# Shaping a nanobody interface against a DUF6881 protein

The starting design was a nanobody modelled against a DUF6881 domain-containing protein from Actinomycetes.

Target sequence: MTTRYYQRVRWLHDDPDDPVLLWAEVVDGWEVRKVDEFVDGHLVWADGEKESESTVLGTAPVPAPEEIAQKPQFLIKLVDRETFERVWQRALASGK

Starting nanobody: QVQLVETGGGLVQPGGSLRLSCTASGYTFSVYFMNWVRQAPGKGLEWLSGISRSGSGTYYVDSVKGRFTISRDNAKNTLYLQMNSLQPDDTAVYFCARDAGNSLLWGLDYWGQGTQVTVSS

Backbone model:
């Protein structure tokens, strides 16, 4: 049985060179697509075959949503597929 | 093959300083967040610090803020930890480790062998 879910993690920090929103499609515990969103609104993305500029897919299983929720610097929300797909299409359209 | 090699550990008196280095090979160092973790005798692993790809984002556990400084030189594939005002409680094996998710959210996928730091008079 394949498990698939989508998440948005807000990362609380003050560095404009690090992402502030971490979007992921998770399949069987592995990140299969990601979008990093920065404070100035630009997006970078990866999908295992292609990637935009300076991001890559995670190389270990994604922590469970409840484990992420225990860390005060991260605010997690599970999102539906339609929400993730809109962000993904924005990333592809803005990507170079 | 991903490899991380720590150097710079040793014996130091309380109040002293050490600078640890971690040389990376086998992957594109500049596109991964990197971390320092320590393990004191008989204790579990304690995450200490992380650094973003460019080196501009630095993150610390509260107990080392103001005393430890993480940095990196992407041209030399090297991660650093400057440790000042060392106390006996800082005695541990210090590891560098690669961030698996490049956001300090995830676990650590590759580790070095560790370098011993001993703070004692």
């Amino acid at each position: 049985m394949t498990t698939r879910y989508y998440q948005r993690v807000r990362w609380l920090h003050d560095d404009p060179d690090d992402p502030v929103l971490l979007w992921a499609e998770v399949v069987d515990g592995w990140e299969v697509r990601k979008v990093d969103e920065f404070v100035d609104g630009h997006l970078v993305w990866a999908d295992g075959e292609k990637e935009s500029e300076s991001t890559v897919l995670g190389t270990a299983p994604v922590p469970a949503p409840e484990e992420i929720a225990q860390k005060p610097q991260f605010l997690i929300k599970l999102v539906d597929r339609e929400t993730f797909e809109r962000v993904w299409q924005r990333a592809l359209a803005s990507g170079k | 093959q991903v490899q991380l090699v720590e150097t710079g550990g040793g014996l130091v008196q309380p109040g002293g300083s050490l600078r640890l280095s971690c040389t990376a090979s086998g992957y594109t160092f500049s596109v991964y967040f990197m971390n320092w973790v320590r393990q004191a005798p008989g204790k579990g692993l304690e995450w200490l610090s992380g650094i973003s790809r460019s080196g501009s984002g630095t993150y610390y556990v509260d107990s080392v803020k103001g005393r430890f400084t993480i940095s990196r030189d992407n041209a030399k594939n090297t991660l650093y930890l400057q440790m000042n005002s060392l106390q006996p409680d800082d005695t541990a094996v210090y590891f560098c480790a690669r961030d698996a998710g490049n956001s300090l959210l995830w676990g650590l996928d590759y580790w070095g062998q560790g370098t011993q730091v001993t703070v004692s008079s």

All three binding loops met the target. In CDR1, Tyr32 lay against target Val56 and Phe33 against target Trp11. CDR2 hydrogen-bonded to an acidic loop carrying target Asp15, Asp17 and Asp18. CDR3 reached from target Thr59 to a hydrophobic patch around target Ile68 and Phe74.

Numbering is sequential along each chain, and residues belong to the binder unless marked as the target's. Nothing was measured: structures were predicted, and each effect came from comparing the computed interfaces. Each variant was built on the best design up to that point, called the parent sequence.

## 1. Position 104

The first swap put proline in place of Leu104, a CDR3 residue resting on target Trp11. It appeared beneficial to predicted binding and was carried forward. Pro104 touched target Phe74 as well as Trp11. Ser52, Arg98 and Asn102 gained hydrogen bonds to target Asp18, Thr59 and Asp36, respectively, while Ser56 and Tyr59 lost contacts. Proline restricts the backbone and may have held the loop in a suitable shape.

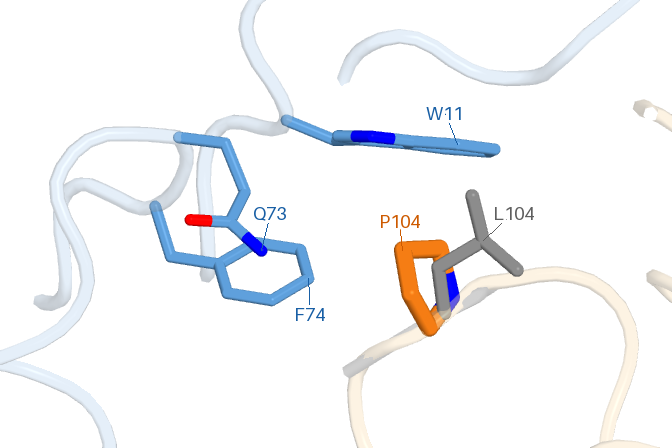
Proline (orange) in place of Leu104 (gray), with target Trp11, Gln73 and Phe74 in blue. Each close-up shows one of several predicted models, with close polar atoms joined by dashes; the description keeps to bonds found in a majority of the models.

## 2. Positions 31 and 98

Leucine went in place of Val31, which lay against target Ser54 and Val56, and tyrosine in place of Arg98, which hydrogen-bonded to target Thr59. This binder was predicted to fall far short of the parent sequence. It could not be placed reliably, so no contacts explained the drop.

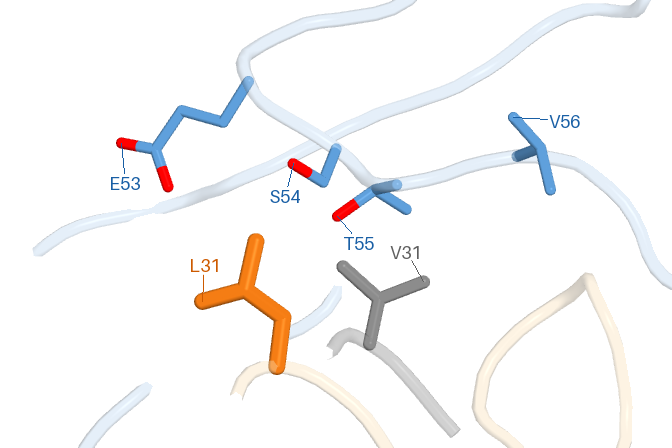
Leucine in place of Val31, near target Ser54 and Val56.

## 3. Position 103

Ser103 sat against target Trp11. In the prediction, arginine in its place seemed to hurt binding badly. Arg103 met target Leu22 and formed a salt bridge with target Glu31, but Trp106 left target Glu31 and Gly58 for other contacts, and Leu105 lost target Ile68. The long side chain probably displaced its neighbours at a cost the salt bridge could not repay.

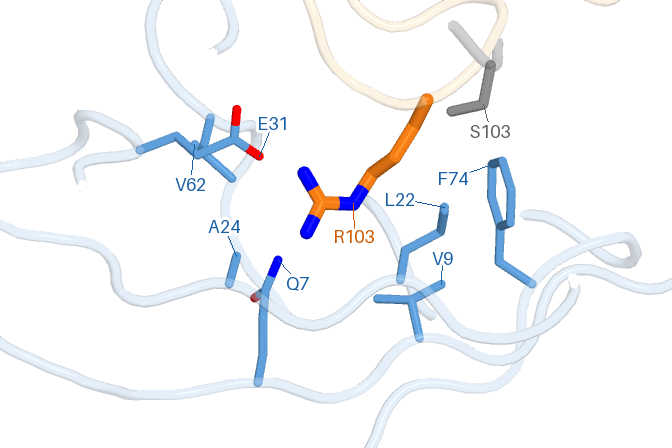
Arginine in place of Ser103, near target Leu22 and Glu31.

## 4. Positions 53, 57 and 100

This variant had threonine in place of Arg53, histidine in place of Gly57 and serine in place of Ala100. Arg53 had touched target Asp17 and Phe38, while the backbones of Gly57 and Ala100 had hydrogen-bonded to target Asp15 and Thr59, respectively. The variant lost much of its predicted affinity. No dependable pose emerged, and no single swap could be blamed.

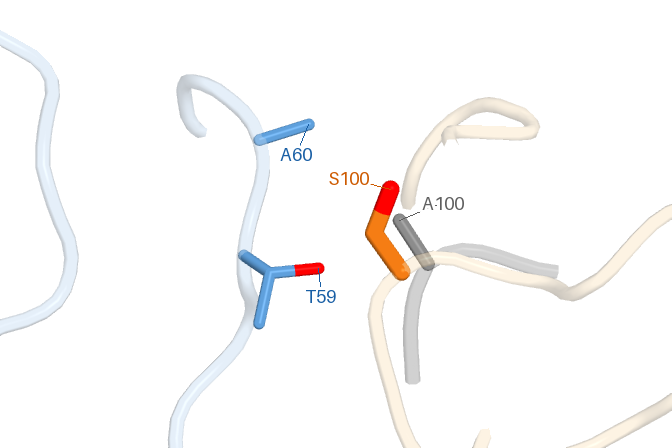
Serine in place of Ala100, beside target Thr59 and Ala60.

## 5. Position 57

Asparagine went in place of Gly57, whose backbone hydrogen-bonded to target Asp15. The swap appeared detrimental to modelled binding. Asn57 only grazed target His13 and Asp15, and the backbone bond was gone. A polar side chain is costly to take out of water, and this one apparently found no partner in return.

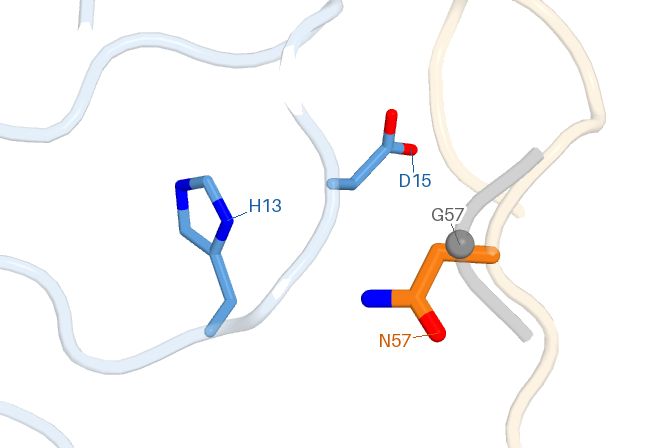
Asparagine in place of Gly57, near target His13 and Asp15.

## 6. Positions 52 and 102

Ser52 hydrogen-bonded to target Asp18, and Asn102 to target Asp36. The binder bearing tyrosine in place of Ser52 and isoleucine in place of Asn102 was computed to underperform the parent sequence by a wide margin. Its placement was uncertain, though either swap might have crowded a site that had held a small polar group.

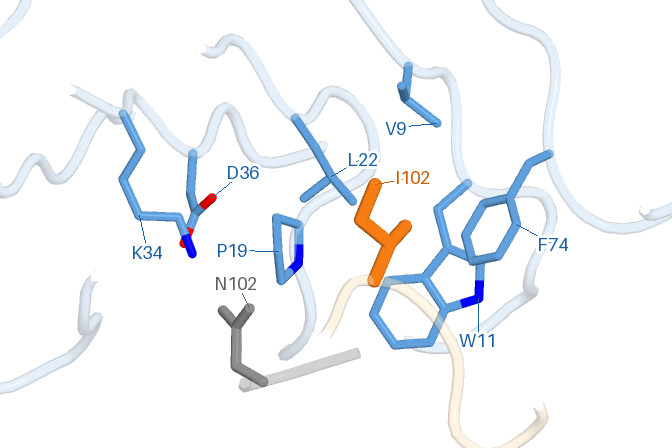
Isoleucine in place of Asn102, laid onto the parent's pose near target Lys34 and Asp36.

## 7. Positions 54, 59 and 105

Glycine went in place of Ser54, aspartate in place of Tyr59 and isoleucine in place of Leu105. Ser54 had brushed target Asp15 and Asp17, and Tyr59 target Trp11 and His13. Leu105 had nestled against target Ile68 and Phe74, its backbone hydrogen-bonded to target Lys71. Together the swaps seemed to hurt predicted binding severely.

Ile105 touched more of the hydrophobic patch but lacked the backbone bond, and Ser52 lost its bond to target Asp18. Asp59 found no stable partner, and its charge may have been unwelcome near the acidic loop.

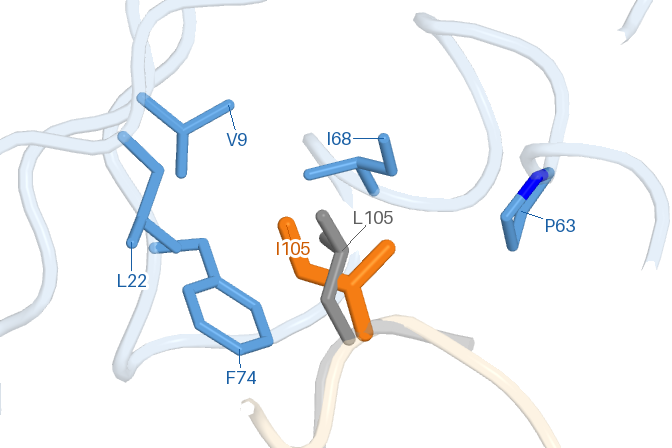
Isoleucine in place of Leu105, among target Val9, Leu22, Pro63, Ile68 and Phe74.

## 8. Positions 33, 104 and 105

This variant combined tyrosine in place of Phe33, glycine in place of Pro104 and isoleucine in place of Leu105. Between them, the old side chains had covered target Trp11, Ile68 and Phe74. The variant lost predicted affinity. Tyr33 made no lasting contact, Gly104 merely skimmed target Lys71, and Ile105 again lacked the backbone bond. Uncovering target Trp11 or loosening the loop with glycine could have contributed.

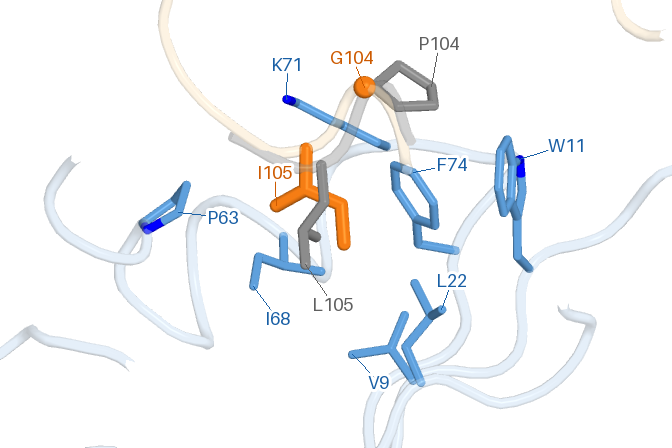
Isoleucine in place of Leu105 and glycine in place of Pro104, near target Trp11, Lys71 and Phe74.

## 9. Positions 106 and 109

Asparagine went in place of Trp106, which lay across target Glu31, Gly58 and Ala60, and serine in place of Asp109, which hydrogen-bonded to target Thr59. The pair appeared highly detrimental to computed binding. There was no trustworthy pose to inspect, but asparagine was unlikely to replace the broad face of a tryptophan, and serine may have been too short for the bond.

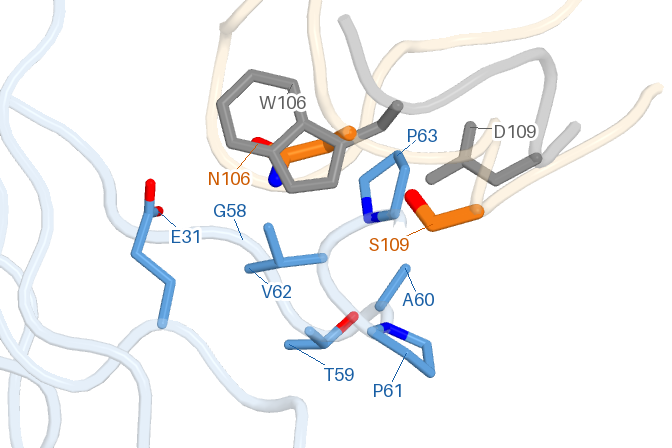
Asparagine in place of Trp106 and serine in place of Asp109, near target Glu31, Thr59 and Ala60.

## 10. Positions 103 and 105

Here arginine in place of Ser103 accompanied asparagine in place of Leu105. The serine had touched target Trp11, and the leucine target Ile68 and Phe74. This binder was predicted to trail the parent sequence badly, and its position on the target was unresolved. Arginine had already done great harm alone, so the asparagine's share was unknown.

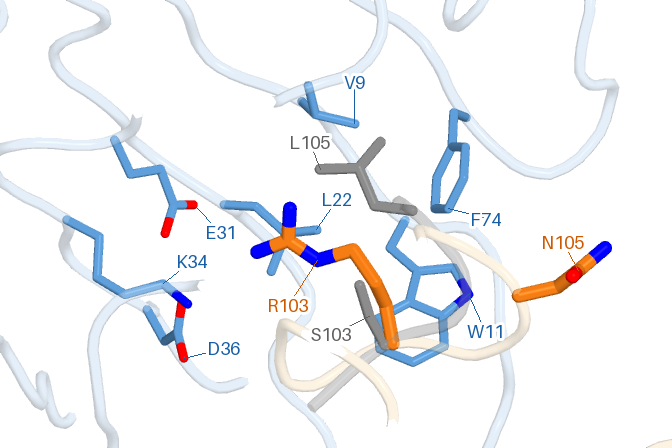
Arginine in place of Ser103 and asparagine in place of Leu105, near target Trp11, Glu31 and Phe74.

## 11. Positions 59 and 105

Serine went in place of Tyr59, which lightly touched target Trp11 and His13, and isoleucine in place of Leu105, on the hydrophobic patch. The pair seemed to hurt modelled binding. Ser59 held no contact, and although Ile105 added packing, the hydrogen bonds to target Lys71 and from Ser52 to target Asp18 disappeared. Isoleucine branches close to the backbone and may have disturbed the loop, but it was never tried alone.

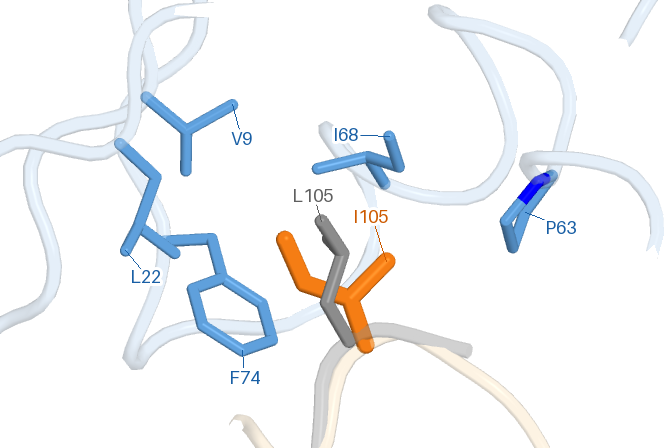
Isoleucine in place of Leu105, near target Leu22, Ile68 and Phe74.

## 12. Positions 33 and 105

Phe33 rested on target Trp11, and Leu105 on target Ile68 and Phe74. With leucine in place of Phe33 and threonine in place of Leu105, predicted affinity fell steeply. The binder shifted: Leu33 still met target Trp11, but Thr105 lay against target Gly58, and Val31 and Tyr32 left target Val56. Threonine may have been too small and polar to anchor the loop on the hydrophobic patch.

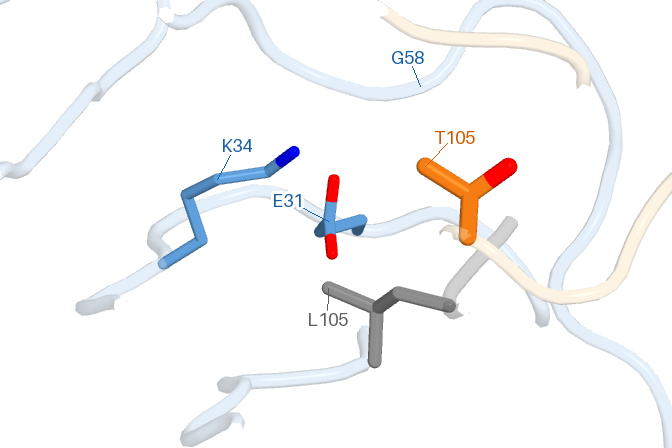
Threonine in place of Leu105, with the old binder laid onto the new pose near target Glu31, Lys34 and Gly58.

## 13. Position 102

Arginine went in place of Asn102, the hydrogen-bond partner of target Asp36. The swap appeared strongly detrimental to predicted binding, and no convincing pose was found. Arginine can pair with aspartate, but it may have been too long here, or repelled by nearby target Lys34.

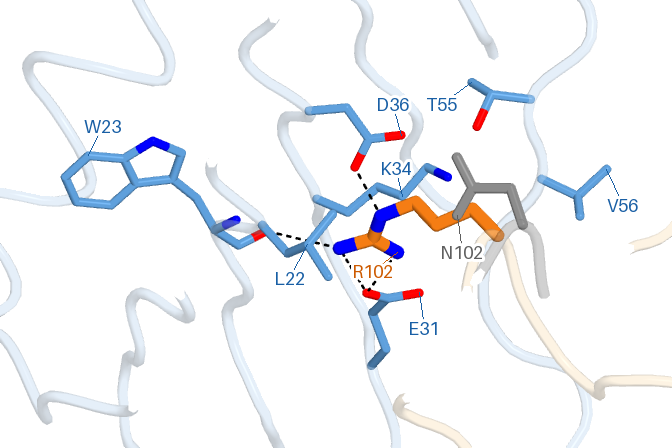
Arginine in place of Asn102, near target Glu31, Lys34 and Asp36.

## 14. Position 102

Leucine in place of Asn102 changed the same contact with target Asp36. This binder was also predicted to perform far below the parent sequence, with no reliable placement. Leucine is uncharged, so repulsion could not explain both results. Limited room was a plausible shared cause, perhaps compounded by the missing hydrogen bond.

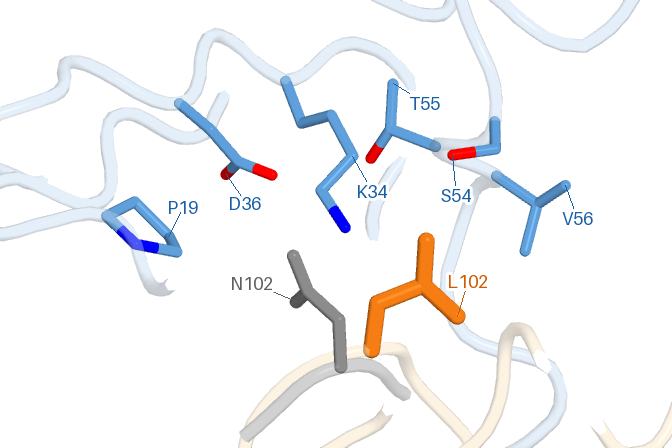
Leucine in place of Asn102, near target Lys34, Asp36 and Val56.

## 15. Positions 31, 57 and 102

This variant had lysine in place of Val31, isoleucine in place of Gly57 and proline in place of Asn102. Val31 had touched target Ser54 and Val56, while Gly57 and Asn102 had hydrogen-bonded to target Asp15 and Asp36. The combination seemed to help predicted binding and became the parent sequence.

Lys31 formed a salt bridge with target Glu51, Ile57 settled against target Trp11, His13, Asp15 and Asp18, and Tyr59 gained a hydrogen bond to target Trp11. Compact Pro102 touched its surroundings only lightly, so the bond to target Asp36 was dispensable in this setting. No swap could be credited individually.

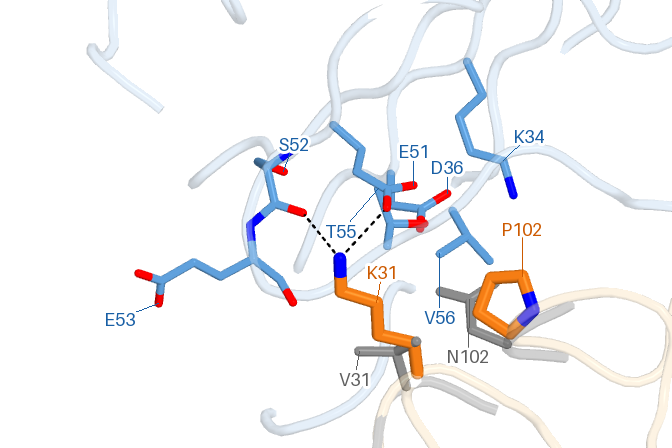
Lysine in place of Val31 and proline in place of Asn102, near target Asp36, Glu51 and Val56.

## 16. Positions 31 and 56

Valine returned in place of Lys31, which had paired with target Glu51, and arginine went in place of Ser56, which had hydrogen-bonded to target Asp15. The variant gained predicted affinity, and both swaps were kept.

Arg56 formed salt bridges with target Asp15 and Asp17, Val31 lay against target Glu53, Thr55 and Val56, and Tyr32 hydrogen-bonded to target Glu51. Arg53 traded a salt bridge with target Asp18 for a bond to the backbone of target Glu53. Matching the acidic loop's charge plausibly helped, although the swaps were not separated.

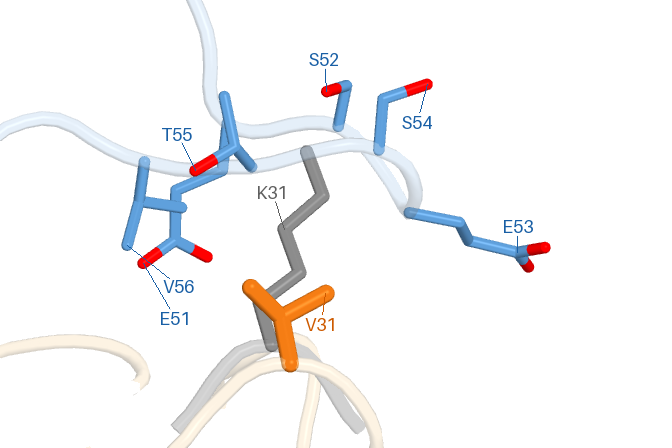
Valine in place of Lys31, near target Glu51, Glu53, Thr55 and Val56.

## 17. Position 28

Thr28 in CDR1 hydrogen-bonded to target Glu51. Leucine in its place appeared inconsequential for predicted binding and was not kept. Leu28 bonded to that glutamate through its backbone and leaned on target Glu51 and Ser52, apparently an even exchange.

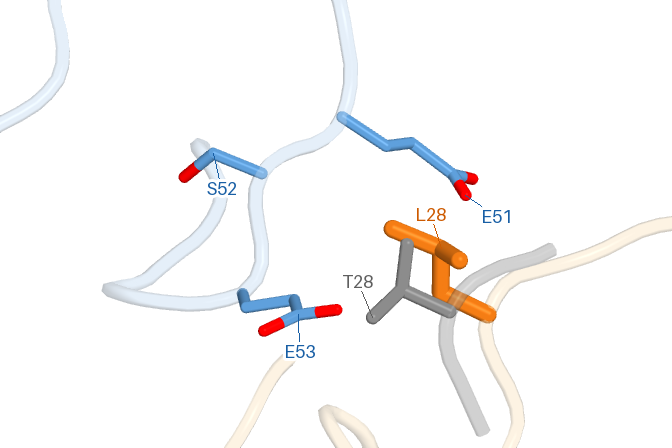
Leucine in place of Thr28, near target Glu51, Ser52 and Glu53.

## What the predictions favored

Variant 16 was the best overall, with a confidently modelled interface and far better predicted binding than the start. It differed from the start by Arg56, Ile57, Pro102 and Pro104.

Final nanobody: QVQLVETGGGLVQPGGSLRLSCTASGYTFSVYFMNWVRQAPGKGLEWLSGISRSGRITYYVDSVKGRFTISRDNAKNTLYLQMNSLQPDDTAVYFCARDAGPSPLWGLDYWGQGTQVTVSS

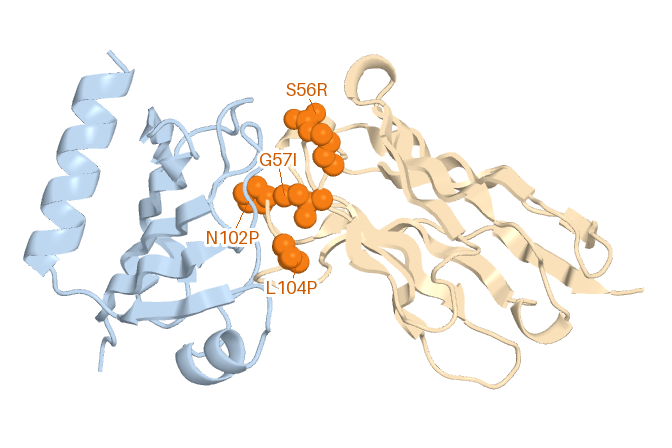
The final complex, with the target pale blue, the binder pale orange and side chains that differ from the start as orange spheres.

The predictions favored a hydrophobic centre: Phe33, Ile57 and Pro104 around target Trp11, leucine at 105 on target Ile68 and Phe74, and the broad ring of Trp106 against target Glu31 and Gly58. Hydrogen bonds framed it, from the Leu105 backbone to target Lys71 and from Arg98, Ala100 and Asp109 to target Thr59.

At the acidic loop, they favored positive charge and small hydrogen-bond donors, supplied by Arg56, Ser52 and Ser54. In CDR1, Val31 and Tyr32 covered target Val56, while position 28 accepted threonine or leucine.

Single swaps gave the clearest guidance, favoring proline at 104 and disfavoring arginine or leucine at 102, arginine at 103 and asparagine at 57. Compact residues seemed best at 102 and 103. Combined swaps argued, less directly, against replacing Phe33, Leu105 or Trp106. An added salt bridge or extra packing did not by itself ensure better predicted binding when neighbouring contacts were lost.